# A nanobody against a cupin domain-containing protein from unclassified Cyanobium

The target was a cupin domain-containing protein from unclassified Cyanobium, modelled with this sequence: MLVLVAYGAPGLSHPQPAVVPPQEQLNHGQQVTVTKGVLAVKRLGGQPLGPDFPTLRGRELRLRELTIAPGGSIALHRHDQRPGVAYVLEGTMTERRGPGFVPQVIHTGEAAFEGSGVSHWWRNEGTTPARALVVDIVPLETP

The binder was a nanobody, its residues numbered sequentially along the chain, which began as: DVQLQASGGGSVQAGGSLRLSCVASQNILSLDEVGWYRQVPGSQRERVALIEDGITFYAGSVEGRFTISRDNAKNSIYLQMNNLKPEDSAVYYCRAELNRYYWGQGTQVTVSS

Modelled complex:
């Protein structure tokens, strides 16, 4: 069997500076507590799960699309019982996820998965609107 | 299970303000959604305001007048209601999501002309 040499791709072997960007340093111990610049939240659909999946009775698989203005932010929140994924369709979103809240830029075509206990906040640190799909499993509305 | 205790209702003249409080039995950061609903006799509960995934939503009829907030240290969710109108009169309920939706007991708000 031919062994494929994996070192044809460029690698960054040079040490990176230890300097943290000023914005990142300023936000390390601070969390955003105010949401701003959310231009749209569209419910695109949902599927009640109980009829086909009895162990998911009372739950719905839901799809939403969010649009976040440049400089917009989504305040700190936590997901304990709402598994989901956010997939960036356009632009970028910076996620700061606990416990360290180190910024991670999520680019167009990339996703952030949300398991139990995820705490995070987000900011669109780009110069254009960001659009993301959010798929999650949520409780069905009950009277 | 999540237990919620709502309070802060009362009577006020139109144009006045009230602040409702809701204390949760557990850390409110762990609740995926928190919100306020209201109900007049003979009608369905109406969504007033909520925080979901860090994003706030308001009913059109209260936007600009009501503000939902939370205080994680006090396990409390608030509804600041300004410029109250007679049509805001209702029983107000807080609601929270964890594995299902949990409701608090209602607190009456009465706005007189």
């Amino acid at each position: 069997m031919l062994v494929l040499v994996a070192y044809g791709a460029p690698g960054l072997s040079h040490p990176q500076p230890a300097v943290v960007p000023p914005q990142e340093q300023l936000n390390h111990g601070q969390q955003v507590t105010v949401t701003k610049g959310v231009l749209a939240v569209k419910r695109l659909g949902g599927q009640p799960l109980g009829p086909d999946f009895p162990t998911l009775r009372g739950r719905e698989l839901r799809l939403r699309e969010l649009t976040i203005a440049p400089g917009g932010s989504i305040a700190l929140h936590r997901h304990d019982q709402r598994p989901g994924v956010a997939y960036v369709l356009e632009g970028t979103m910076t996620e700061r996820r606990g416990p360290g809240f180190v910024p991670q830029v999520i680019h167009t075509g990339e996703a952030a998965f949300e398991g139990s206990g995820v705490s995070h906040w987000w900011r669109n640190e780009g110069t254009t609107p960001a659009r993301a799909l959010v798929v999650d499993i949520v409780p069905l509305e009950t009277p | 299970d999540v237990q919620l205790q709502a309070s802060g209702g009362g009577s006020v003249q139109a144009g006045g303000s009230l602040r409702l409080s809701c204390v949760a039995s557990q850390n409110i950061l762990s609740l995926d959604e928190v919100g306020w609903y209201r109900q007049v006799p003979g009608s369905q509960r109406e969504r007033v305001a909520l925080i979901e995934d860090g994003i706030t939503f308001y009913a059109g009829s209260v936007e600009g007048r009501f503000t939902i907030s939370r205080d994680n240290a006090k396990n409390s969710i608030y509804l600041q209601m300004n410029n109250l109108k007679p049509e805001d009169s209702a029983v107000y309920y807080c609601r929270a999501e964890l594995n299902r939706y949990y409701w608090g007991q209602g607190t009456q708000v009465t706005v007189s002309s």

Both the structures and the direction of every change in binding were predicted by computation, and neither was confirmed by measurement.

## The acidic residues of CDR2 and CDR1

The first step made p.Glu52Trp in CDR2. The mutant came out far behind in the prediction, and the starting design remained the current lead. Glu52 had formed salt bridges with the target's Arg62, Arg64 and Arg82, and also lay against Arg82. With tryptophan there, the model no longer settled on a placement it could trust. A likely reason is that a neutral, bulky ring cannot replace a negative charge facing three arginines.

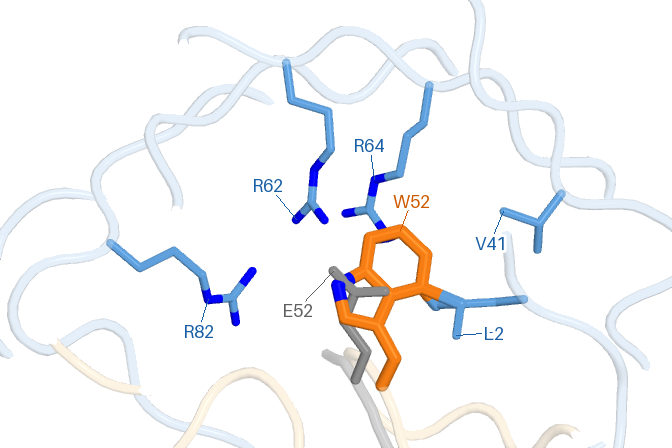
Close-up of p.Glu52Trp, with the old side chain in gray, the new one in orange and target residues including Arg62, Arg64 and Arg82 in blue. Here and below, any dashes link polar atoms that lie close in one sampled model; some don't hold up in repeat predictions, and the text doesn't count them.

The next step turned to CDR1 with p.Asp32Tyr. It was strongly disfavored by the calculation, so the current lead stood. The side chain of Asp32 had hydrogen-bonded to the backbone of the target's Asp80 and Gln81 while resting on Arg82. No reliable pose was found for the tyrosine. Its much larger, uncharged side chain probably did not fit the role of the small acid.

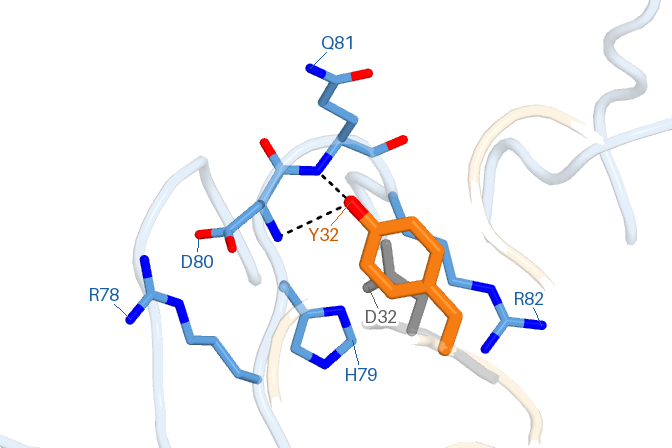
Close-up of p.Asp32Tyr, with the target's Arg78, His79, Asp80, Gln81 and Arg82.

## The outer edge: CDR3 and its neighbors

The third step combined p.Thr56Pro/p.Tyr101Phe, one mutation in CDR2 and one in CDR3. The pair came out ahead in the prediction and became the current lead. Thr56 had made no lasting contact with the target, whereas Pro56 lay against Thr35. Phe101 kept the contacts of Tyr101 with Pro139 and Glu141 but lost the one with Leu140. Elsewhere, the binder's Asp53 and Ile55 lost their packing against His77 and Leu66. The new proline contact may have helped, but the two mutations were never separated, so neither can claim the gain.

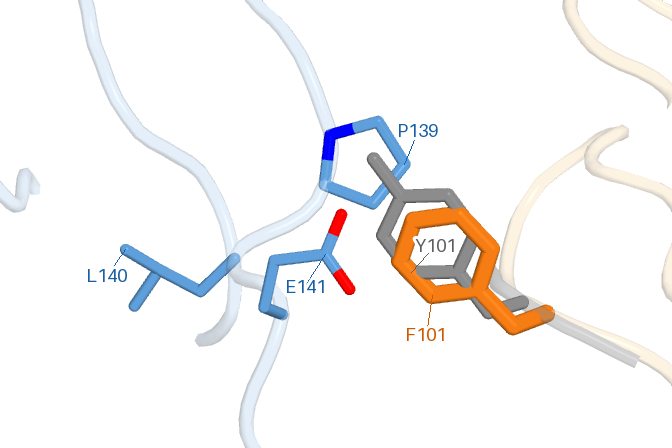
Close-up of p.Tyr101Phe, with the target's Pro139, Leu140 and Glu141.

Step four paired p.Leu29His in CDR1 with p.Arg95Phe in CDR3. By the score the double mutant was far inferior, and it was dropped. Leu29 had rested on the target's Leu76, and Arg95 had formed a salt bridge with Glu141. Neither replacement was placed with confidence. Losing a positive charge opposite Glu141 is a plausible cost, as is putting a more polar ring beside Leu76, but the step cannot tell them apart.

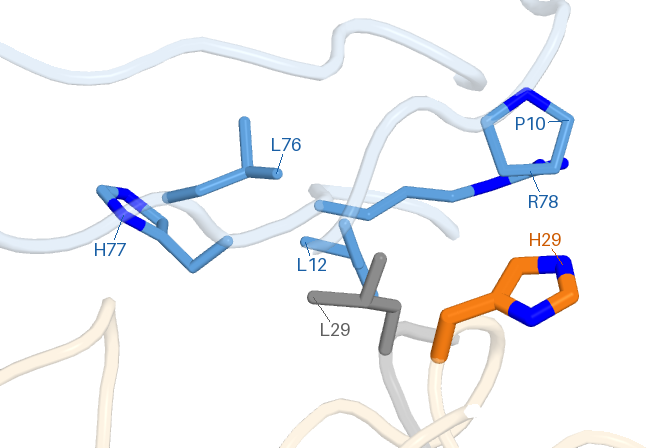
Close-up of p.Leu29His, with target residues including Leu76, His77 and Arg78.

Step five brought together p.Glu33Asp in CDR1 and p.Phe101Ser in CDR3. The calculation put it level with the current lead, which was retained. Asp33 kept the salt bridge that Glu33 had made with the target's Arg82, as expected of another acid, and no longer crowded the like-charged Glu141. Ser101 lost the contacts of Phe101 with Pro139 and Glu141. The pose also shifted: Asp53 regained its packing against His77, while the salt bridges from Arg95 to Glu141 and from Glu97 to Arg82 disappeared. These gains and losses may have offset one another.

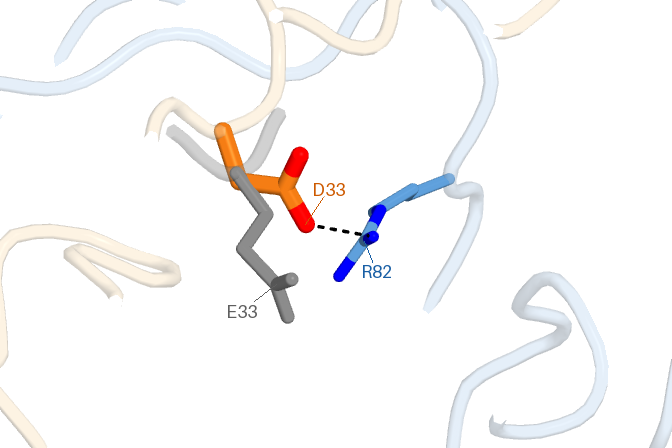
Close-up of p.Glu33Asp, with the target's Arg82.

## The hydrophobic patch under CDR2 and the polar contacts around it

Step six made p.Ile55Lys in CDR2. It was heavily disfavored by the calculation, and the current lead was kept. Ile55 had been tucked against the target's Val41 and Ile74, but the lysine variant gave no dependable pose. Placing a positive charge among aliphatic side chains is the probable problem.

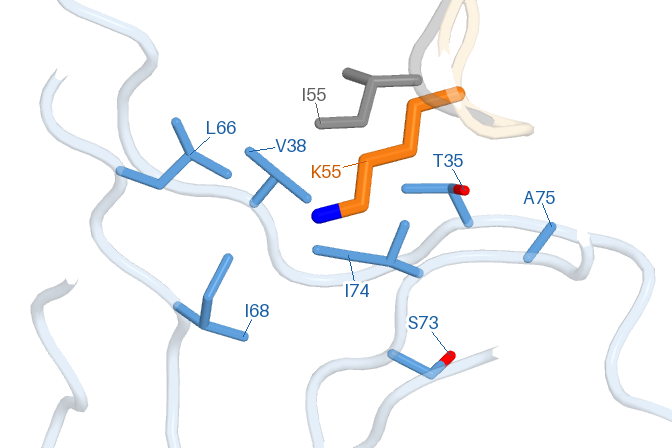
Close-up of p.Ile55Lys, laid onto the earlier design's pose, with target residues including Val38, Leu66 and Ile74.

Step seven joined p.Asp32Ser in CDR1 to p.Asn99Arg in CDR3. The prediction showed no real difference, so the current lead was unchanged. Ser32 still touched the target's Arg82 but lost the side-chain hydrogen bonds to the backbone of Asp80 and Gln81. Arg99 kept the backbone hydrogen bond to Arg59 and the packing against Gln81. It also added a hydrogen bond to Gln81, though it brought a like charge close to Arg59. Nearby, Ser30 gained a hydrogen bond to Asp80, and Asp53 packed against His77. The new polar contacts may have compensated for those lost at position 32.

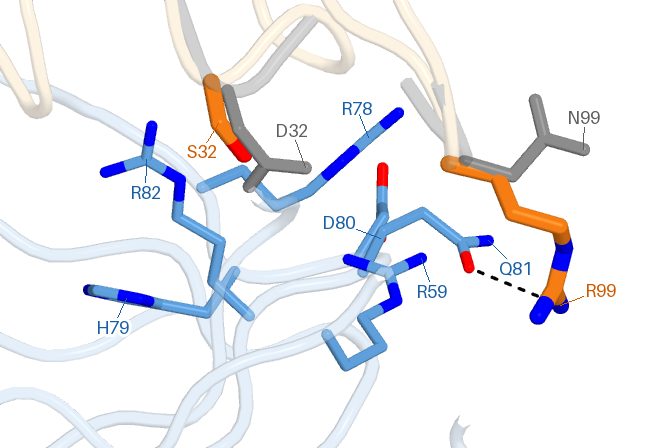
Close-up of p.Asp32Ser/p.Asn99Arg, with target residues including Arg59, Asp80, Gln81 and Arg82.

Step eight was p.Gly54Asn in CDR2. By the score it was neither superior nor inferior, and it was not adopted. Asn54 preserved the backbone hydrogen bond from Gly54 to the target's Thr35. Its side chain added packing against Ala75 and a hydrogen bond to the backbone of Leu76. In exchange, Leu29 lost its contact with Leu76, and Asp32 exchanged its hydrogen bonds to the backbone of Asp80 and Gln81 for one to His79. Asp53 also packed against His77. The added polar side chain seems to have rearranged contacts without a net benefit.

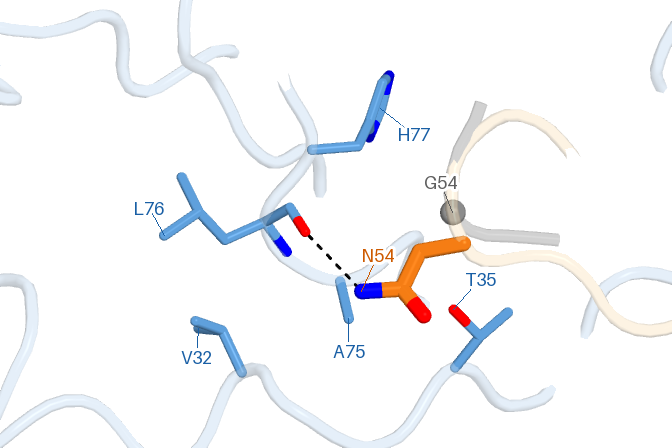
Close-up of p.Gly54Asn, with target residues including Thr35, Ala75, Leu76 and His77.

Step nine coupled p.Ser30Arg in CDR1 with p.Ile55Val in CDR2. The pair came out behind in the prediction, and the current lead held. Ser30 had lain only at the margin of the target's Arg78 and Asp80. Arg30 formed a salt bridge with Asp80 but also sat near the like-charged Arg78. Val55 contacted Val38 instead of the Val41 and Ile74 reached by Ile55. The shorter side chain may fill the patch less well, although the share due to each mutation is unknown.

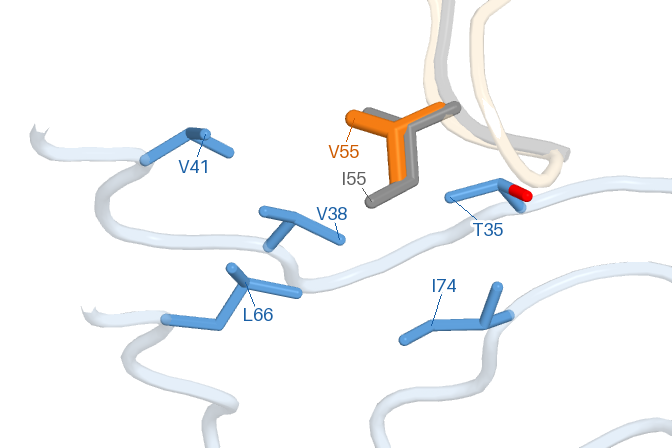
Close-up of p.Ile55Val, with the target's Thr35, Val38, Val41, Leu66 and Ile74.

Step ten returned to the same CDR2 position with p.Ile55Ser. The mutant was inferior by the score, and by a wide margin, so it was set aside. The contacts of Ile55 with the target's Val41 and Ile74 had no trustworthy counterpart in the serine model. A small polar side chain is presumably a poor substitute for isoleucine against this greasy surface.

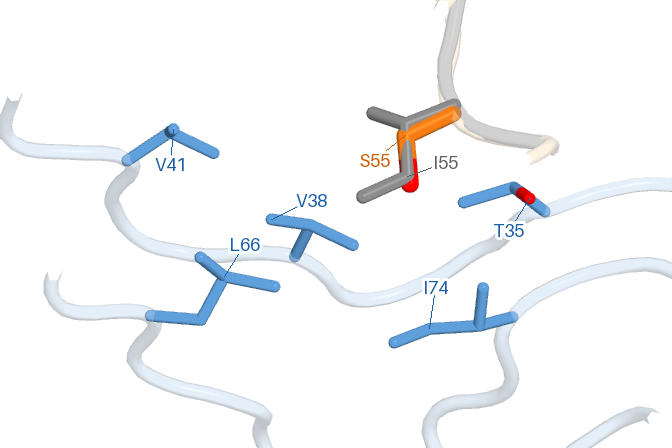
Close-up of p.Ile55Ser, with the target's Thr35, Val38, Val41, Leu66 and Ile74.

Step eleven made p.Asn99Leu in CDR3. It fell far behind in the prediction, leaving the current lead in place. Asn99 had made a backbone hydrogen bond to the target's Arg59 and lain against Gln81. The leucine variant could not be docked with any certainty. A nonpolar side chain probably suits these polar neighbors badly, which is consistent with Arg99 having been tolerated alongside Ser32.

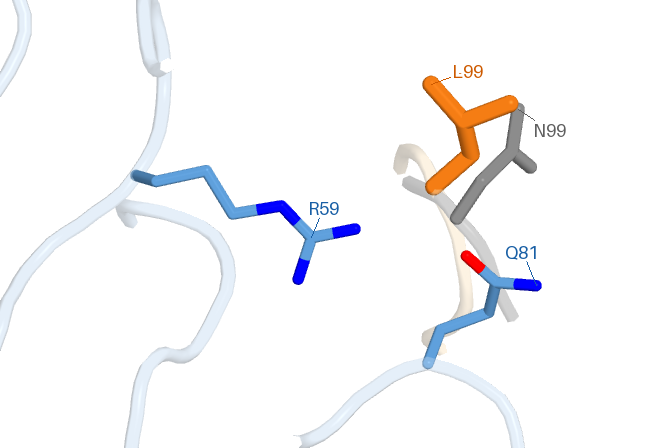
Close-up of p.Asn99Leu, laid onto the earlier design's pose, with the target's Arg59 and Gln81.

## The rest of CDR2 and the CDR1 loop

Step twelve was p.Phe57Leu in CDR2. The mutation was favored by the calculation, and the design carrying it became the current lead. Phe57 had rested on the target's Val41, while Leu57 showed no lasting contact in this model. Asp53 did regain its packing against His77, but that contact had also appeared in steps that brought no gain. The contacts therefore do not explain the result.

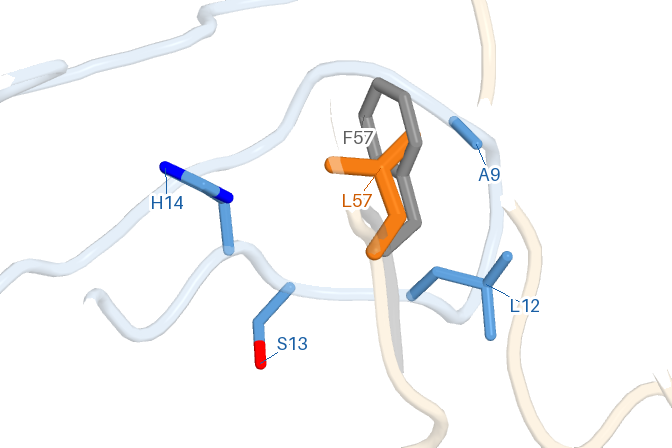
Close-up of p.Phe57Leu, with the old binder laid onto the new pose and the target's Ala9, Leu12, Ser13 and His14.

Step thirteen made p.Glu52Asp in CDR2. It scored on a par with the current lead, which stayed as it was. Asp52 retained all three salt bridges, to the target's Arg62, Arg64 and Arg82, but lost the packing against Arg82. Around it, Leu29 gained a backbone-to-backbone hydrogen bond with Arg78, Asp53 a salt bridge with Arg82, and Ile55 a contact with Val38. Asp32, meanwhile, lost its contacts with Asp80. Preserving the negative charge is the likely reason so little changed overall.

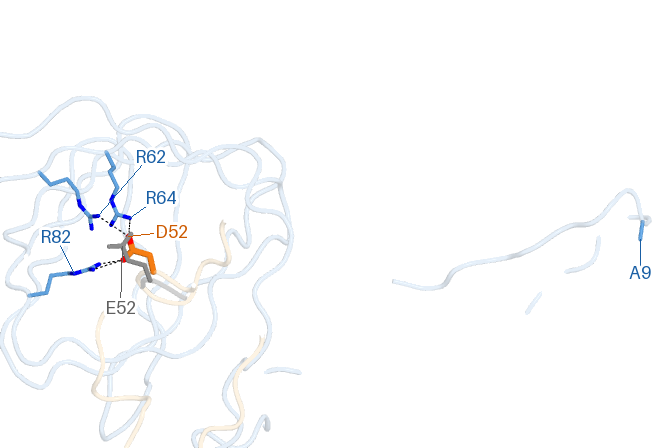
Close-up of p.Glu52Asp, with the target's Ala9, Arg62, Arg64 and Arg82.

Step fourteen made p.Asp53Leu, the neighboring position in CDR2. The mutant was disfavored by the calculation and was not carried forward. Asp53 had formed a salt bridge with the target's Arg64, a backbone hydrogen bond to His77 and packing against His77, despite lying near the like-charged Asp136. Leu53 instead contacted Val41 and Leu66, with a backbone hydrogen bond to Thr35. The pose shifted, giving Asp32 a salt bridge with Arg82 but costing it its contacts with Asp80, while Asn99 gained contacts with Arg59 and Gln81. The new contacts apparently did not make up for the lost charge pairing with Arg64.

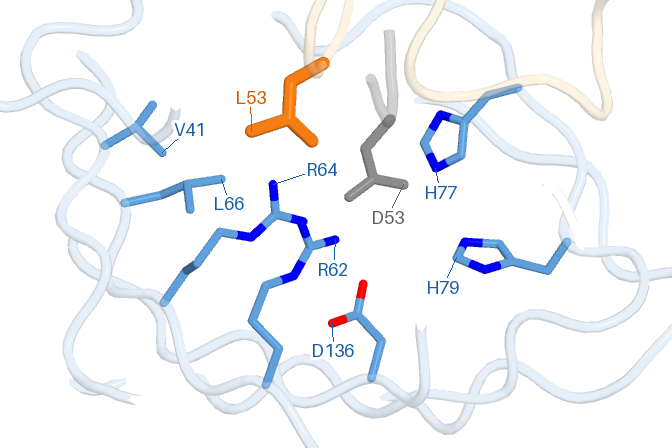
Close-up of p.Asp53Leu, with target residues including Val41, Arg64, Leu66, His77 and Asp136.

Step fifteen combined p.Asp32His in CDR1 with p.Gly54His in CDR2. By the score it was far inferior, and the current lead remained. Asp32 had bonded through its side chain to the backbone of the target's Asp80 and Gln81, and Gly54 through its own backbone to Thr35. Neither histidine was placed convincingly. Two bulkier rings may not fit where a small acid and a bare glycine had been, but the blame cannot be divided.

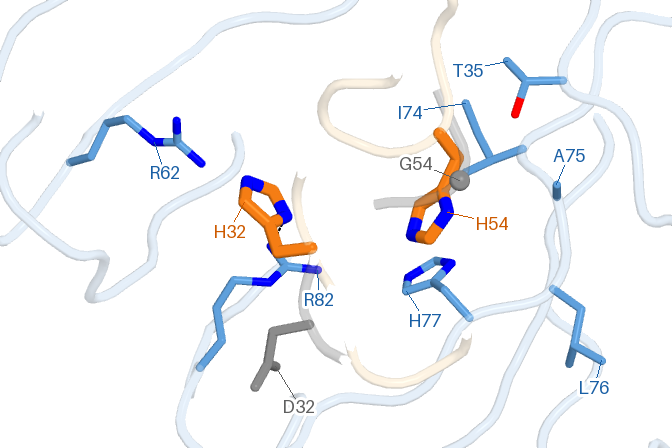
Close-up of p.Asp32His/p.Gly54His, with target residues including Thr35, Leu76, His77 and Arg82.

Step sixteen made p.Leu31Phe in CDR1. It came out ahead in the prediction and was carried forward as the current lead. Both Leu31 and Phe31 only grazed the target's Arg78, so the contacts offer no explanation for the gain.

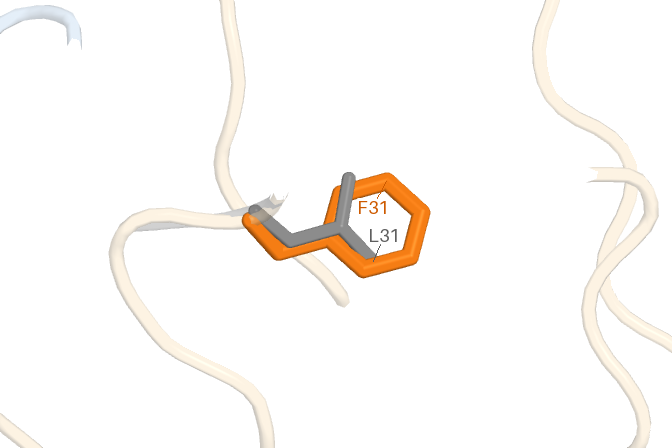
Close-up of p.Leu31Phe, where no target residue is close enough to be drawn.

## The resulting complex

That design was the best of the series, and it was far superior to the starting design by the score. It carried p.Leu31Phe, p.Thr56Pro, p.Phe57Leu and p.Tyr101Phe, and its interface was modelled with moderate confidence. Its sequence was: DVQLQASGGGSVQAGGSLRLSCVASQNILSFDEVGWYRQVPGSQRERVALIEDGIPLYAGSVEGRFTISRDNAKNSIYLQMNNLKPEDSAVYYCRAELNRFYWGQGTQVTVSS

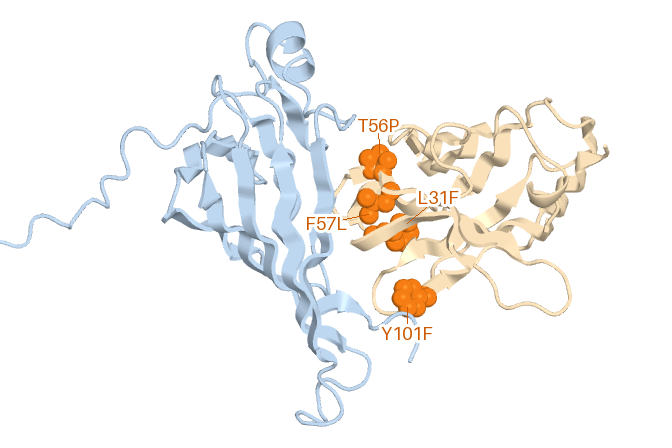
The whole final complex, with the target in pale blue, the binder in pale orange and the side chains that differ from the start as orange spheres.

## What this target wants from a binder

The predictions favor acids facing the target's arginines. Position 52 needs a negative charge: aspartate matched glutamate, while tryptophan failed. Position 53 also favors aspartate over leucine. At position 32, aspartate is the safest choice. Tyrosine failed alone and histidine failed in a pair, though serine held level alongside Arg99.

Beneath CDR2, position 55 calls for a sizable aliphatic side chain against Val41 and Ile74. Lysine and serine should be avoided there, and valine lost ground in company with Arg30. Position 99 favors a polar residue over leucine. Position 54 accepts glycine or asparagine, while histidine was tried only in a failed pair.

Pro56 and Phe101 are favored together, with their separate shares unresolved. Leu57 and Phe31 are each favored on their own, for reasons the contacts do not reveal. Leu29 and Arg95 are best kept, since replacing both was predicted to be costly, though which one matters more remains open.